An antibody Fv against the UPF0235 protein ENX16_02505

The starting design is an antibody Fv that sits across strands, a helix and an adjoining loop of its target, the UPF0235 protein ENX16_02505 from a candidate division WOR-3 bacterium.

Starting design: VH: QVQLVQSGAEVKKPGASVKVSCKASGYTFSDYAISWVRQAPGQGLEWMGVIYPGGVTMYAQKLQGRVTMTTDTSTSTAYMELRSLRSDDTAVYYCARNERLYAVVWGQGTTVTVSS VL: DIQMTQSPSSLSASVGDRVTITCRASEDISKSLSWYQQKPGKAPKLLIYAASSLQTGVPSRFSGSGSGTDFTLTISSLQPEDFATYYCQQYHVLYTFGQGTKLEIK

Target sequence: MRITVRVKPNSRAEGITGNPDGSLTISVKAPPVAGAANEAVVSLLARFFQVPKSSIRLVRGGRSRLKVFEVGS

The two are predicted to dock like this:
Amino acid sequence: MRITVRVKPNSRAEGITGNPDGSLTISVKAPPVAGAANEAVVSLLARFFQVPKSSIRLVRGGRSRLKVFEVGS
Amino acid sequence: QVQLVQSGAEVKKPGASVKVSCKASGYTFSDYAISWVRQAPGQGLEWMGVIYPGGVTMYAQKLQGRVTMTTDTSTSTAYMELRSLRSDDTAVYYCARNERLYAVVWGQGTTVTVSS
Amino acid sequence: DIQMTQSPSSLSASVGDRVTITCRASEDISKSLSWYQQKPGKAPKLLIYAASSLQTGVPSRFSGSGSGTDFTLTISSLQPEDFATYYCQQYHVLYTFGQGTKLEIK
């Protein structure tokens, strides 16, 4: 499954909201430093989809707040 | 034993709304997503949407604006509401529990008939 | 939207035959494909997930293959209980069913 994620780093609380286009807006406490926000998003997606973290890969947008993940491989 | 039991058959007029219930048992309800799928008479399966734990929903583009999926964790029940009904909404409506990304446990189906 | 096209729309086969049903996606969906069996008056039953992974409790005569846009479901030796309609479903971006393949036993 490919999922488009809009990331909000440095958030007070973790959260997931659905968008009308099928993307997710994901708030994480982690700072917007290389890898930290991505790891937090991966952890949150793993719980959300009930899949192992190892089945989640960043496909696009490594330095962007708009990212595409592959889930459930 | 995981089980999904749906509400009974409904007959509606065009322009009305229908709300189908799906009561879960045998697992921790708040841990799993619920998908909704319908099937018009003699037709194929049509995915309608999914509701995740915490209330995040994703809907088929065709149904955006007419469908609302909700849950009540205190009663372990999922709901699908379809508004502004048309005759082509006549179908059997299924709920299903997702295992990861795909539907494994299914309800028995609810027949909704929309006729003048 | 990702469209899923199944072939054939229907077929007849004899007990013991090898049956192959195909599903084509309108774009690359990797291995994000499931197969369902539905008997008349019953809810669908998951057979295959991730293109080729057999669901628990499904007989080993069922197998799936493919990646990208072209996928197959194979029944290696058709049994009388395999009379059903078969649906593929992509789960790469949201969810979309194919139109179904009706398998009739001669």

Numbering is sequential along each chain, and binder residues are marked VH or VL. Every structure here, and every rise, fall or lack of change in binding, is a computational estimate rather than a measurement.

In CDR-H2, VH Tyr52 rests on the target's helical Phe48 and Phe49, VH Val56 on target Ile16, Thr17 and Phe48, and VH Met58 on target Leu24. In CDR-H3, VH Arg100 lies against target Val51 and Pro52, while VH Leu101 meets target Met1, Phe49 and Val71. Framework VH Gln64 hydrogen-bonds to the backbone of target Pro20. At the target's N-terminus, VL Ser32 bonds to the backbone of Met1, VL Tyr95 leans on that residue, and VL His92 pairs backbone to backbone with Arg2.

Each trial mutates the best design so far, called the reference, and is compared with it.

Trial 1. Predicted summary for VH Asp31→Ile with VH Arg100→Ala: a neutral change. VH position 31, in CDR-H1, only grazes target Gln50 with either side chain. The alanine gives up the arginine's packing on target Val51 and Pro52, leaving faint contact with Phe49, Gln50 and Val51. That packing may be worth little, although the two mutations could offset each other. The starting design remains the reference.

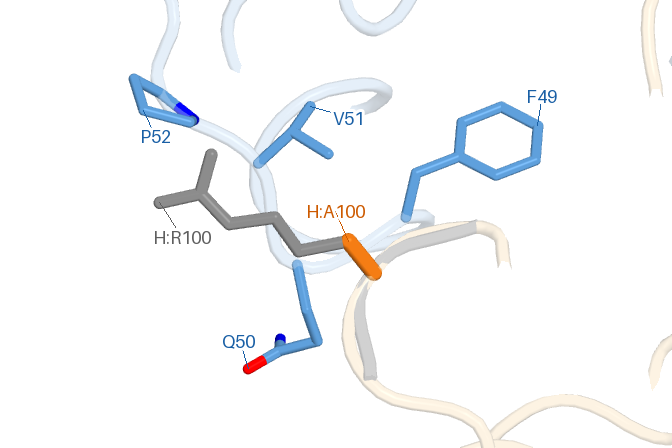
VH Arg100→Ala, with the old side chain in gray, the new one in orange, and target Phe49, Gln50, Val51 and Pro52 in blue. Only one of the repeated predictions is pictured each time, with dashes for its possible hydrogen bonds; the text counts only contacts that most of the models share.

Trial 2. For VL Val93→Leu with VL Leu94→Pro, the model expects binding to fall. The new leucine in CDR-L3 reaches target Ile3 and Phe49, while the proline, like its predecessor, only skims the surface. Despite some added packing elsewhere, VL His92 loses its backbone hydrogen bond to target Arg2. Proline restricts the backbone and may bend the loop away from that pairing, but neither mutation is tested alone. Both are dropped.

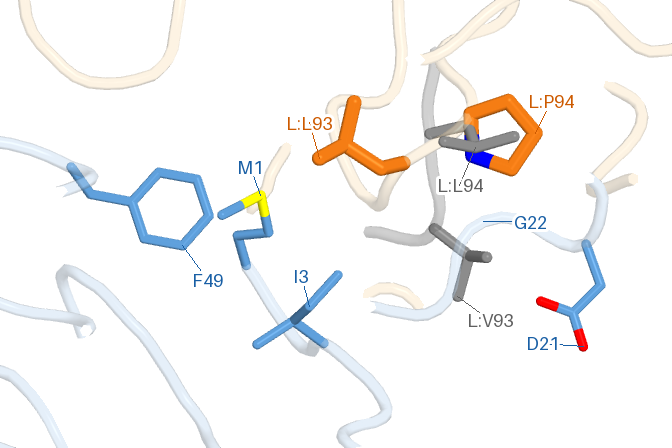
VL Val93→Leu and VL Leu94→Pro near target Met1, Ile3, Asp21, Gly22 and Phe49, with the old binder laid onto the new pose.

Trial 3. Given VL His92→Asp, the variant is expected to surpass the reference in binding the target. The aspartate keeps the backbone pairing and packing with target Arg2, and adds a salt bridge and further hydrogen bonding to that residue's backbone. VL Glu27 also forms a salt bridge with the arginine, and VL Val93 settles against it. A small acidic side chain appears to suit this positively charged strand. This variant becomes the reference.

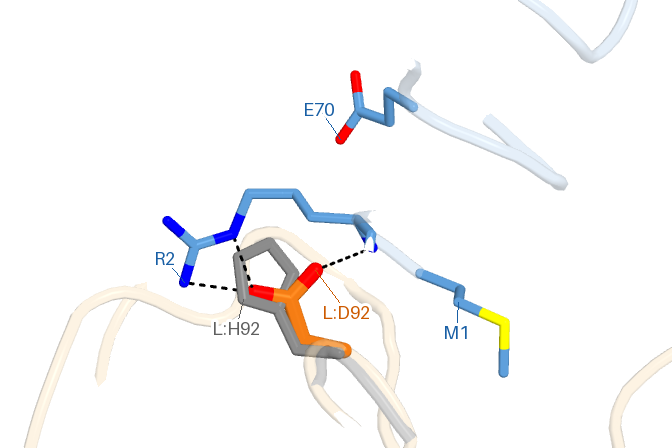
VL His92→Asp beside target Met1, Arg2 and Glu70.

Trial 4. Assuming the binder acquires VH Val56→His and VL Tyr91→Phe, the complex is predicted to be much less stable. No reliable pose emerges, so only the old contacts offer clues. VH Val56 fits against target Ile16, Thr17 and Phe48, a mostly nonpolar patch that may not accept a larger, polar ring. VL Tyr91 hardly reaches target Met1, though its hydroxyl could matter within the Fv. Either mutation may be responsible, and neither is kept.

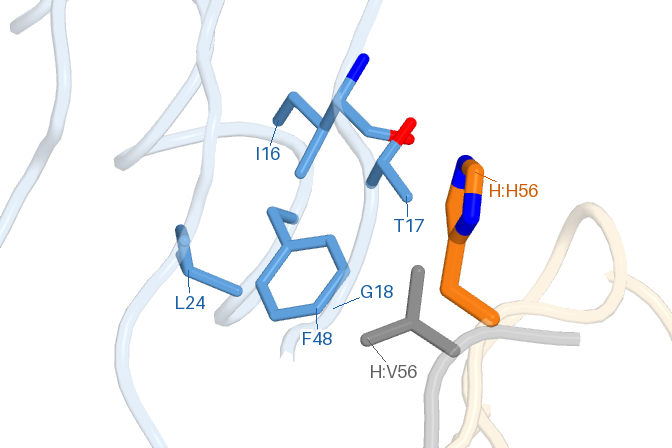
VH Val56→His with target Ile16, Thr17, Gly18, Leu24 and Phe48.

Trial 5. The computed binding outcome for VH Arg100→Gly with VL Val93→Pro, relative to the reference, is a wash. The glycine loses the packing on target Val51 and Pro52, while the proline trades target Arg2 for Met1, Ile3 and Gly22. Other contacts gather at target Gly22, but hydrogen bonds to Gln50 and Pro20 and packing on Thr17 disappear. Gains and losses plausibly cancel, and the reference stands.

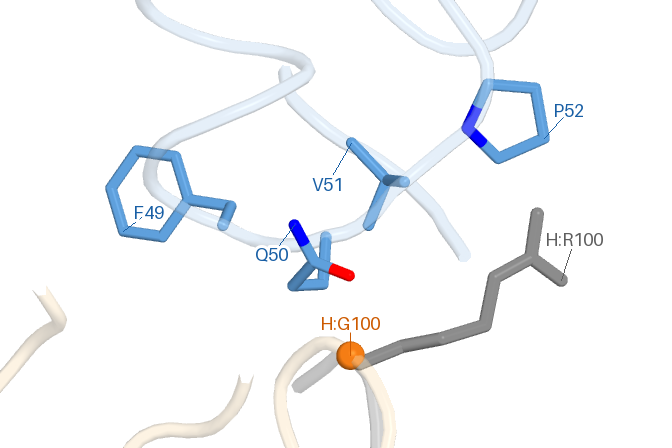
VH Arg100→Gly beside target Phe49, Gln50, Val51 and Pro52.

Trial 6. Predicted summary for VL Tyr91→Arg: a large setback. The tyrosine makes only glancing contact with target Met1, yet the arginine variant cannot be placed on the target with confidence. Direct contacts do not explain this. The aromatic ring may support CDR-L3 or the pairing of VH with VL, a role that a flexible, charged side chain would fill poorly. The tyrosine stays.

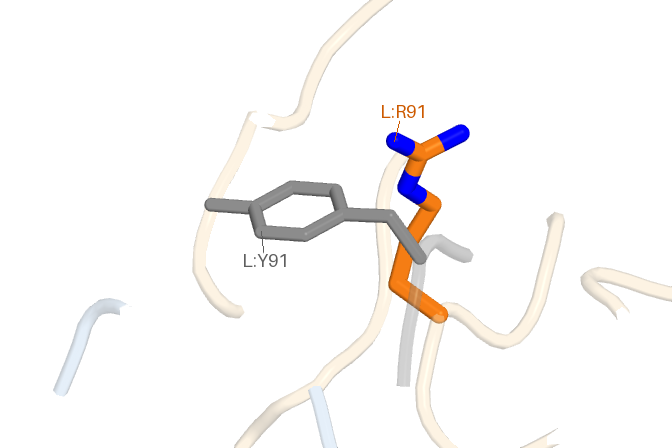
VL Tyr91→Arg, with no target residue near enough to be drawn.

Trial 7. For VH Arg100→His with VL Ser30→Pro, the model expects binding to weaken. The histidine lies against target Gln50 and Val51 and bonds to the Gln50 backbone, but leaves Pro52. VL position 30 stays at the fringe of target Glu70, and VH Gln64 loses its bond to target Pro20. Since variants lacking VH Arg100 hold level in trials 1 and 5, strain from proline in CDR-L1 is a possible cause, though the contacts do not settle it. Neither mutation is retained.

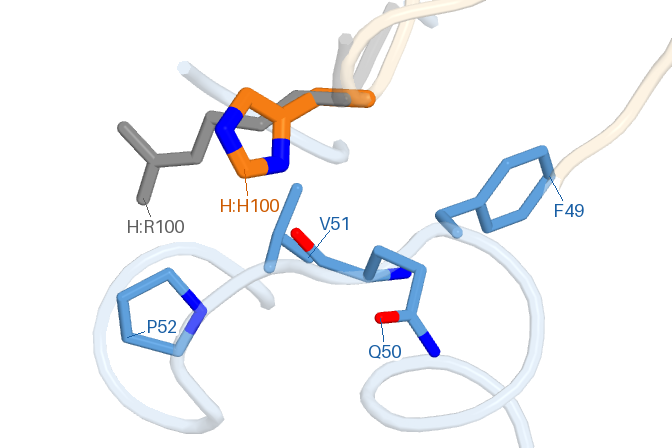
VH Arg100→His beside target Phe49, Gln50, Val51 and Pro52.

Trial 8. Given VH Pro53→Arg and VH Met58→Phe, the variant is expected to bind better than the reference. Where the methionine rests on target Leu24 alone, the phenylalanine also covers Gly18, Gly22 and Ser23, small residues that leave room for a flat ring. The arginine turns a marginal contact with target Phe48 into packing on Arg47 and Phe48, though it brings two positive charges together. Broader packing seems to outweigh that repulsion and the loss of hydrogen bonds to target Gln50 and Pro20. The credit cannot be divided, and both mutations enter the reference.

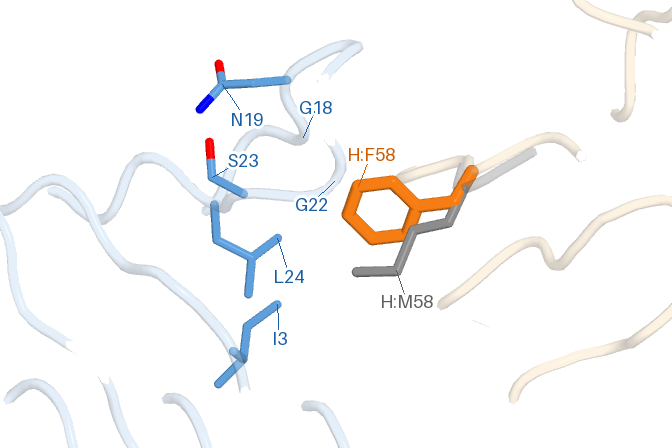
VH Met58→Phe with target Ile3, Gly18, Asn19, Gly22, Ser23 and Leu24.

Trial 9. Assuming the binder acquires VH Phe58→Arg and VL Tyr95→His, the modelled complex is less stable. The arginine keeps contact with target Leu24 and bonds to the backbone of Gly22, but covers less than the ring does. The smaller, more polar histidine loses the tyrosine's hold on target Met1 and finds no lasting replacement. Packing on target Thr17 and Pro52 also lapses, while new contacts form at Arg47 and Pro20. The loss of either original ring could explain the result, and the reference is unchanged.

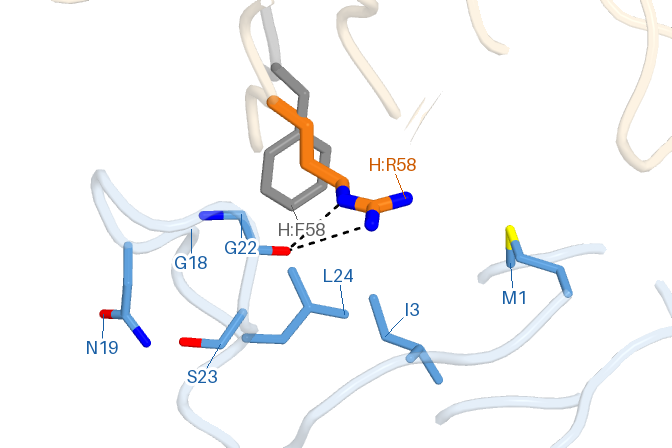
VH Phe58→Arg with target Met1, Gly18, Gly22, Ser23 and Leu24.

Trial 10. The predicted binding outcome for VH Leu101→Lys, set against the reference, is a heavy loss. The leucine sits among target Met1, Phe49 and Val71, and the lysine variant yields no dependable pose. Burying a charge in this hydrophobic cluster would strip it of water without supplying a partner, which is the likely cause. The leucine stays.

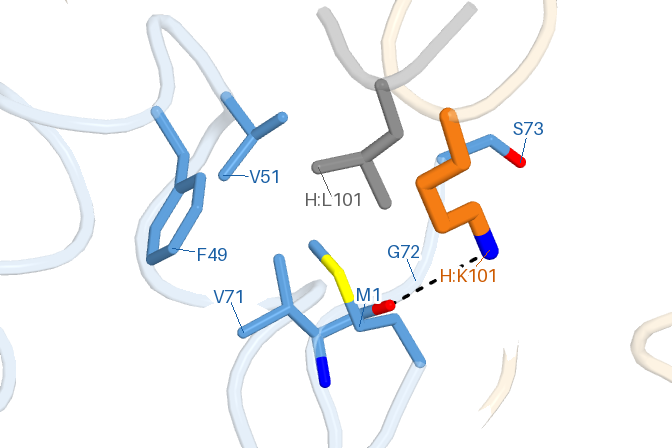
VH Leu101→Lys with target Met1, Phe49, Val51, Val71, Gly72 and Ser73.

Trial 11. Predicted summary for VH Tyr52→Trp: little change. Tryptophan lies on target Phe48 and Phe49 just as tyrosine does. Next door, VH Arg53 exchanges its close approach to the charge of target Arg47 for a hydrogen bond to that residue's backbone. Either aromatic side chain appears sufficient to cover the phenylalanine pair. The reference keeps tyrosine.

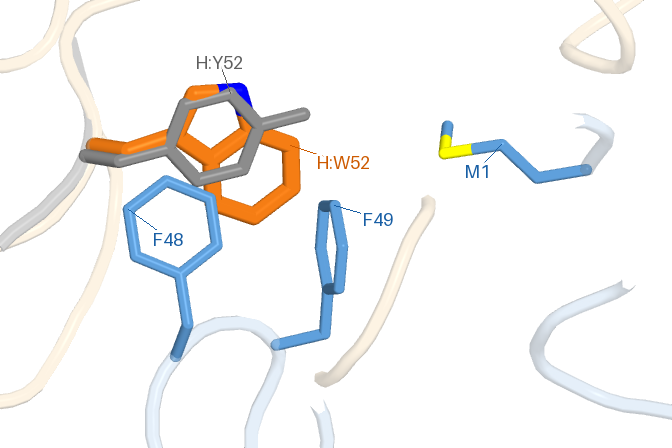
VH Tyr52→Trp beside target Met1, Phe48 and Phe49.

Trial 12. For VH Phe58→Met with VL Asp92→Leu, the model expects binding to fall sharply. The leucine preserves the backbone pairing with target Arg2 and reaches Glu70, but the salt bridges from VL Asp92 and VL Glu27 are gone. The methionine only brushes target Ile3, Gly22 and Leu24. The pose shifts, and VH Val56 comes off target Ile16 and Thr17. Both chains seem to lose their grip, and the pair is discarded.

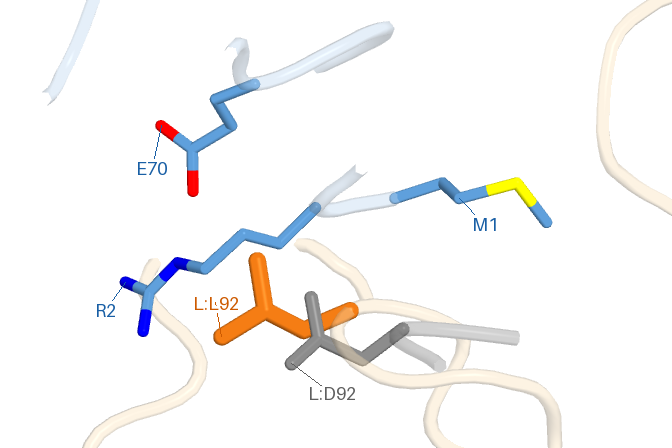
VL Asp92→Leu beside target Met1, Arg2 and Glu70.

Trial 13. Given VH Arg53→Gln and VH Val56→Trp, the variant is expected to fall far short of the reference. The model finds no convincing placement for it. Glutamine would ease the repulsion from target Arg47, perhaps at some cost in packing, while tryptophan must fit where a small valine meets target Ile16, Thr17 and Phe48. Together with trial 4, this suggests limited room at VH position 56, although both trials carry a second mutation. The reference stands.

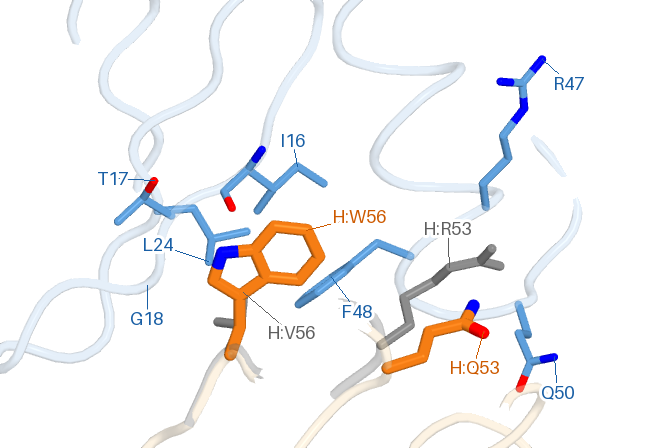
VH Val56→Trp and VH Arg53→Gln with target Ile16, Thr17, Leu24, Arg47 and Phe48.

Trial 14. Assuming the binder acquires VH Phe58→Arg alone, the complex is predicted to be about as stable as before. The ring's broad packing gives way to a hydrogen bond with the backbone of target Gly22. VH Asp31 regains its bond to target Gln50, and the charge of VH Arg53 no longer sits close to target Arg47, both of which may compensate. This points to VL Tyr95→His, alone or in combination, as the source of the loss in trial 9. The phenylalanine stays.

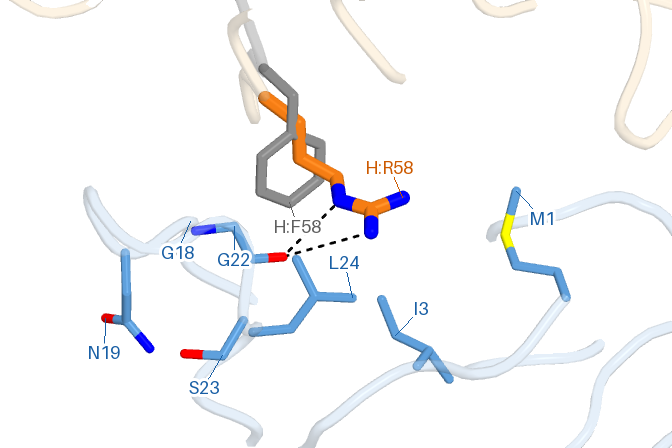
VH Phe58→Arg near target Ile3, Gly18, Asn19, Gly22, Ser23 and Leu24.

Trial 15. The computed binding outcome for VH Tyr32→Thr with VH Tyr52→Val, compared with the reference, is a large loss. VH position 32 scarcely meets target Gln50 before or after. The valine keeps target Phe49 but no longer reaches Phe48, and neighbouring CDR-H2 contacts rearrange, releasing target Thr17 and Gly18. With tryptophan tolerated, VH position 52 plausibly needs a large ring, though VH Tyr32 may also have a structural role. Both tyrosines stay.

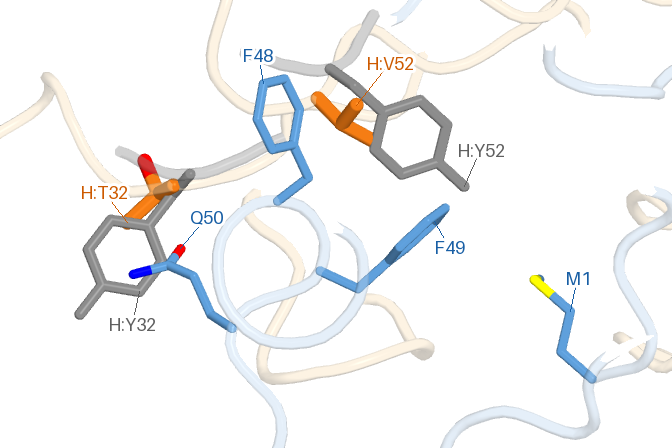
VH Tyr52→Val and VH Tyr32→Thr with target Met1, Phe48, Phe49 and Gln50.

Trial 16. Predicted summary for VL Asp92→Trp: a major setback. The tryptophan spreads over target Met1, Arg2 and Glu70 and retains the backbone pairing. However, the pose moves, and target Arg2 loses its salt bridges to VL Asp92 and VL Glu27. This single mutation suggests that extra surface contact cannot replace a compact, complementary charge here. The aspartate stays.

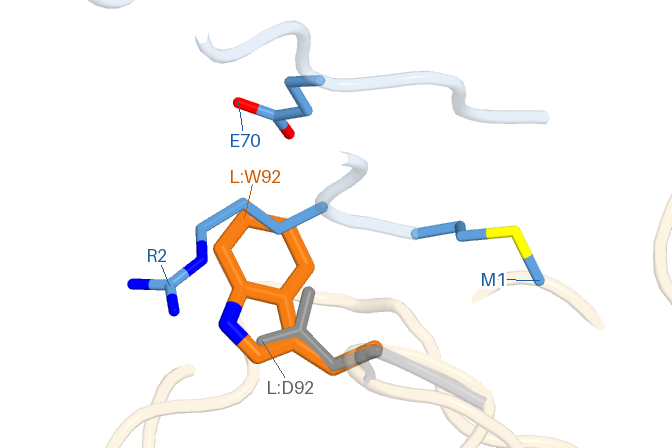
VL Asp92→Trp beside target Met1, Arg2 and Glu70.

Trial 17. For VH Phe58→Met with VL Asp92→Arg, the model expects binding to drop steeply. The new arginine forms a salt bridge with target Glu70, but places its charge beside target Arg2, which also loses VL Glu27. The methionine covers only target Leu24. Charge reversal probably contributes, in line with the other replacements of VL Asp92, although reduced VH packing may add to the damage. Neither mutation is kept.

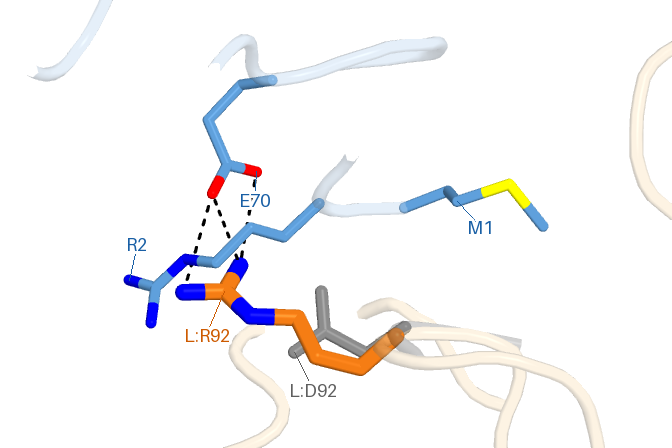
VL Asp92→Arg beside target Met1, Arg2 and Glu70.

Trial 18. Given VL Ser30→Asn and VL Val93→Gln, the variant is expected to surpass the reference in binding. The asparagine, like the serine, only grazes target Glu70, and the glutamine touches target Arg2 less than the valine does. The contacts do not account for the gain. Polar amides may suit the rim of the interface or favor useful loop shapes, but neither mutation can be singled out. Both are carried forward.

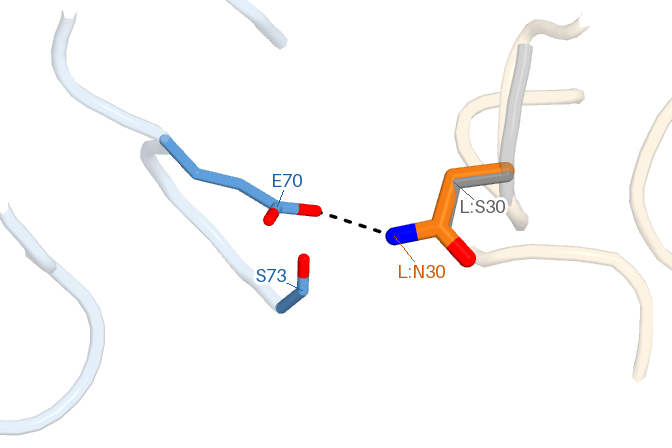
VL Ser30→Asn near target Glu70 and Ser73.

The best design overall combines VH Pro53→Arg, VH Met58→Phe, VL Ser30→Asn, VL His92→Asp and VL Val93→Gln. It is predicted to bind far better than the start, with a confidently modelled interface.

Final design: VH: QVQLVQSGAEVKKPGASVKVSCKASGYTFSDYAISWVRQAPGQGLEWMGVIYRGGVTFYAQKLQGRVTMTTDTSTSTAYMELRSLRSDDTAVYYCARNERLYAVVWGQGTTVTVSS VL: DIQMTQSPSSLSASVGDRVTITCRASEDINKSLSWYQQKPGKAPKLLIYAASSLQTGVPSRFSGSGSGTDFTLTISSLQPEDFATYYCQQYDQLYTFGQGTKLEIK

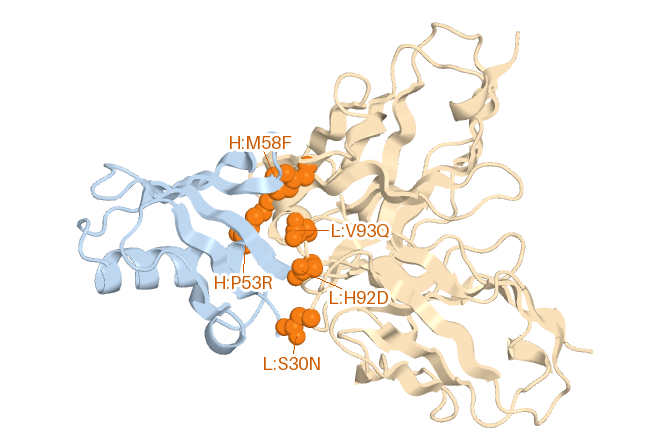
The whole final complex, with the target in pale blue, the binder in pale orange and the side chains that differ from the start as orange spheres.

Against this target, the predictions favor a hydrophobic center. It consists of an aromatic residue at VH 52 across target Phe48 and Phe49, leucine at VH 101 among target Met1, Phe49, Val51 and Val71, and probably a compact nonpolar residue at VH 56. VH Arg53 and VH Phe58 are favored as a pair that widens this surface, though arginine also serves at VH 58. VH 100 appears less demanding.

At the target's N-terminus, the predictions favor VL Tyr95 against Met1 and aspartate at VL 92, paired backbone to backbone with Arg2. The final model retains the aspartate's hydrogen bonds and packing but shows no clear salt bridge, so its small size and hydrogen bonding may matter as well as its charge. VL Asn30 and VL Gln93 are favored together at the rim.

The predictions argue against lysine at VH 101, bulky or positive side chains at VL 92, and arginine in place of VL Tyr91. On the weaker evidence of paired mutations, they also disfavor large rings at VH 56, a small side chain at VH 52, and proline at VL 30 or VL 94.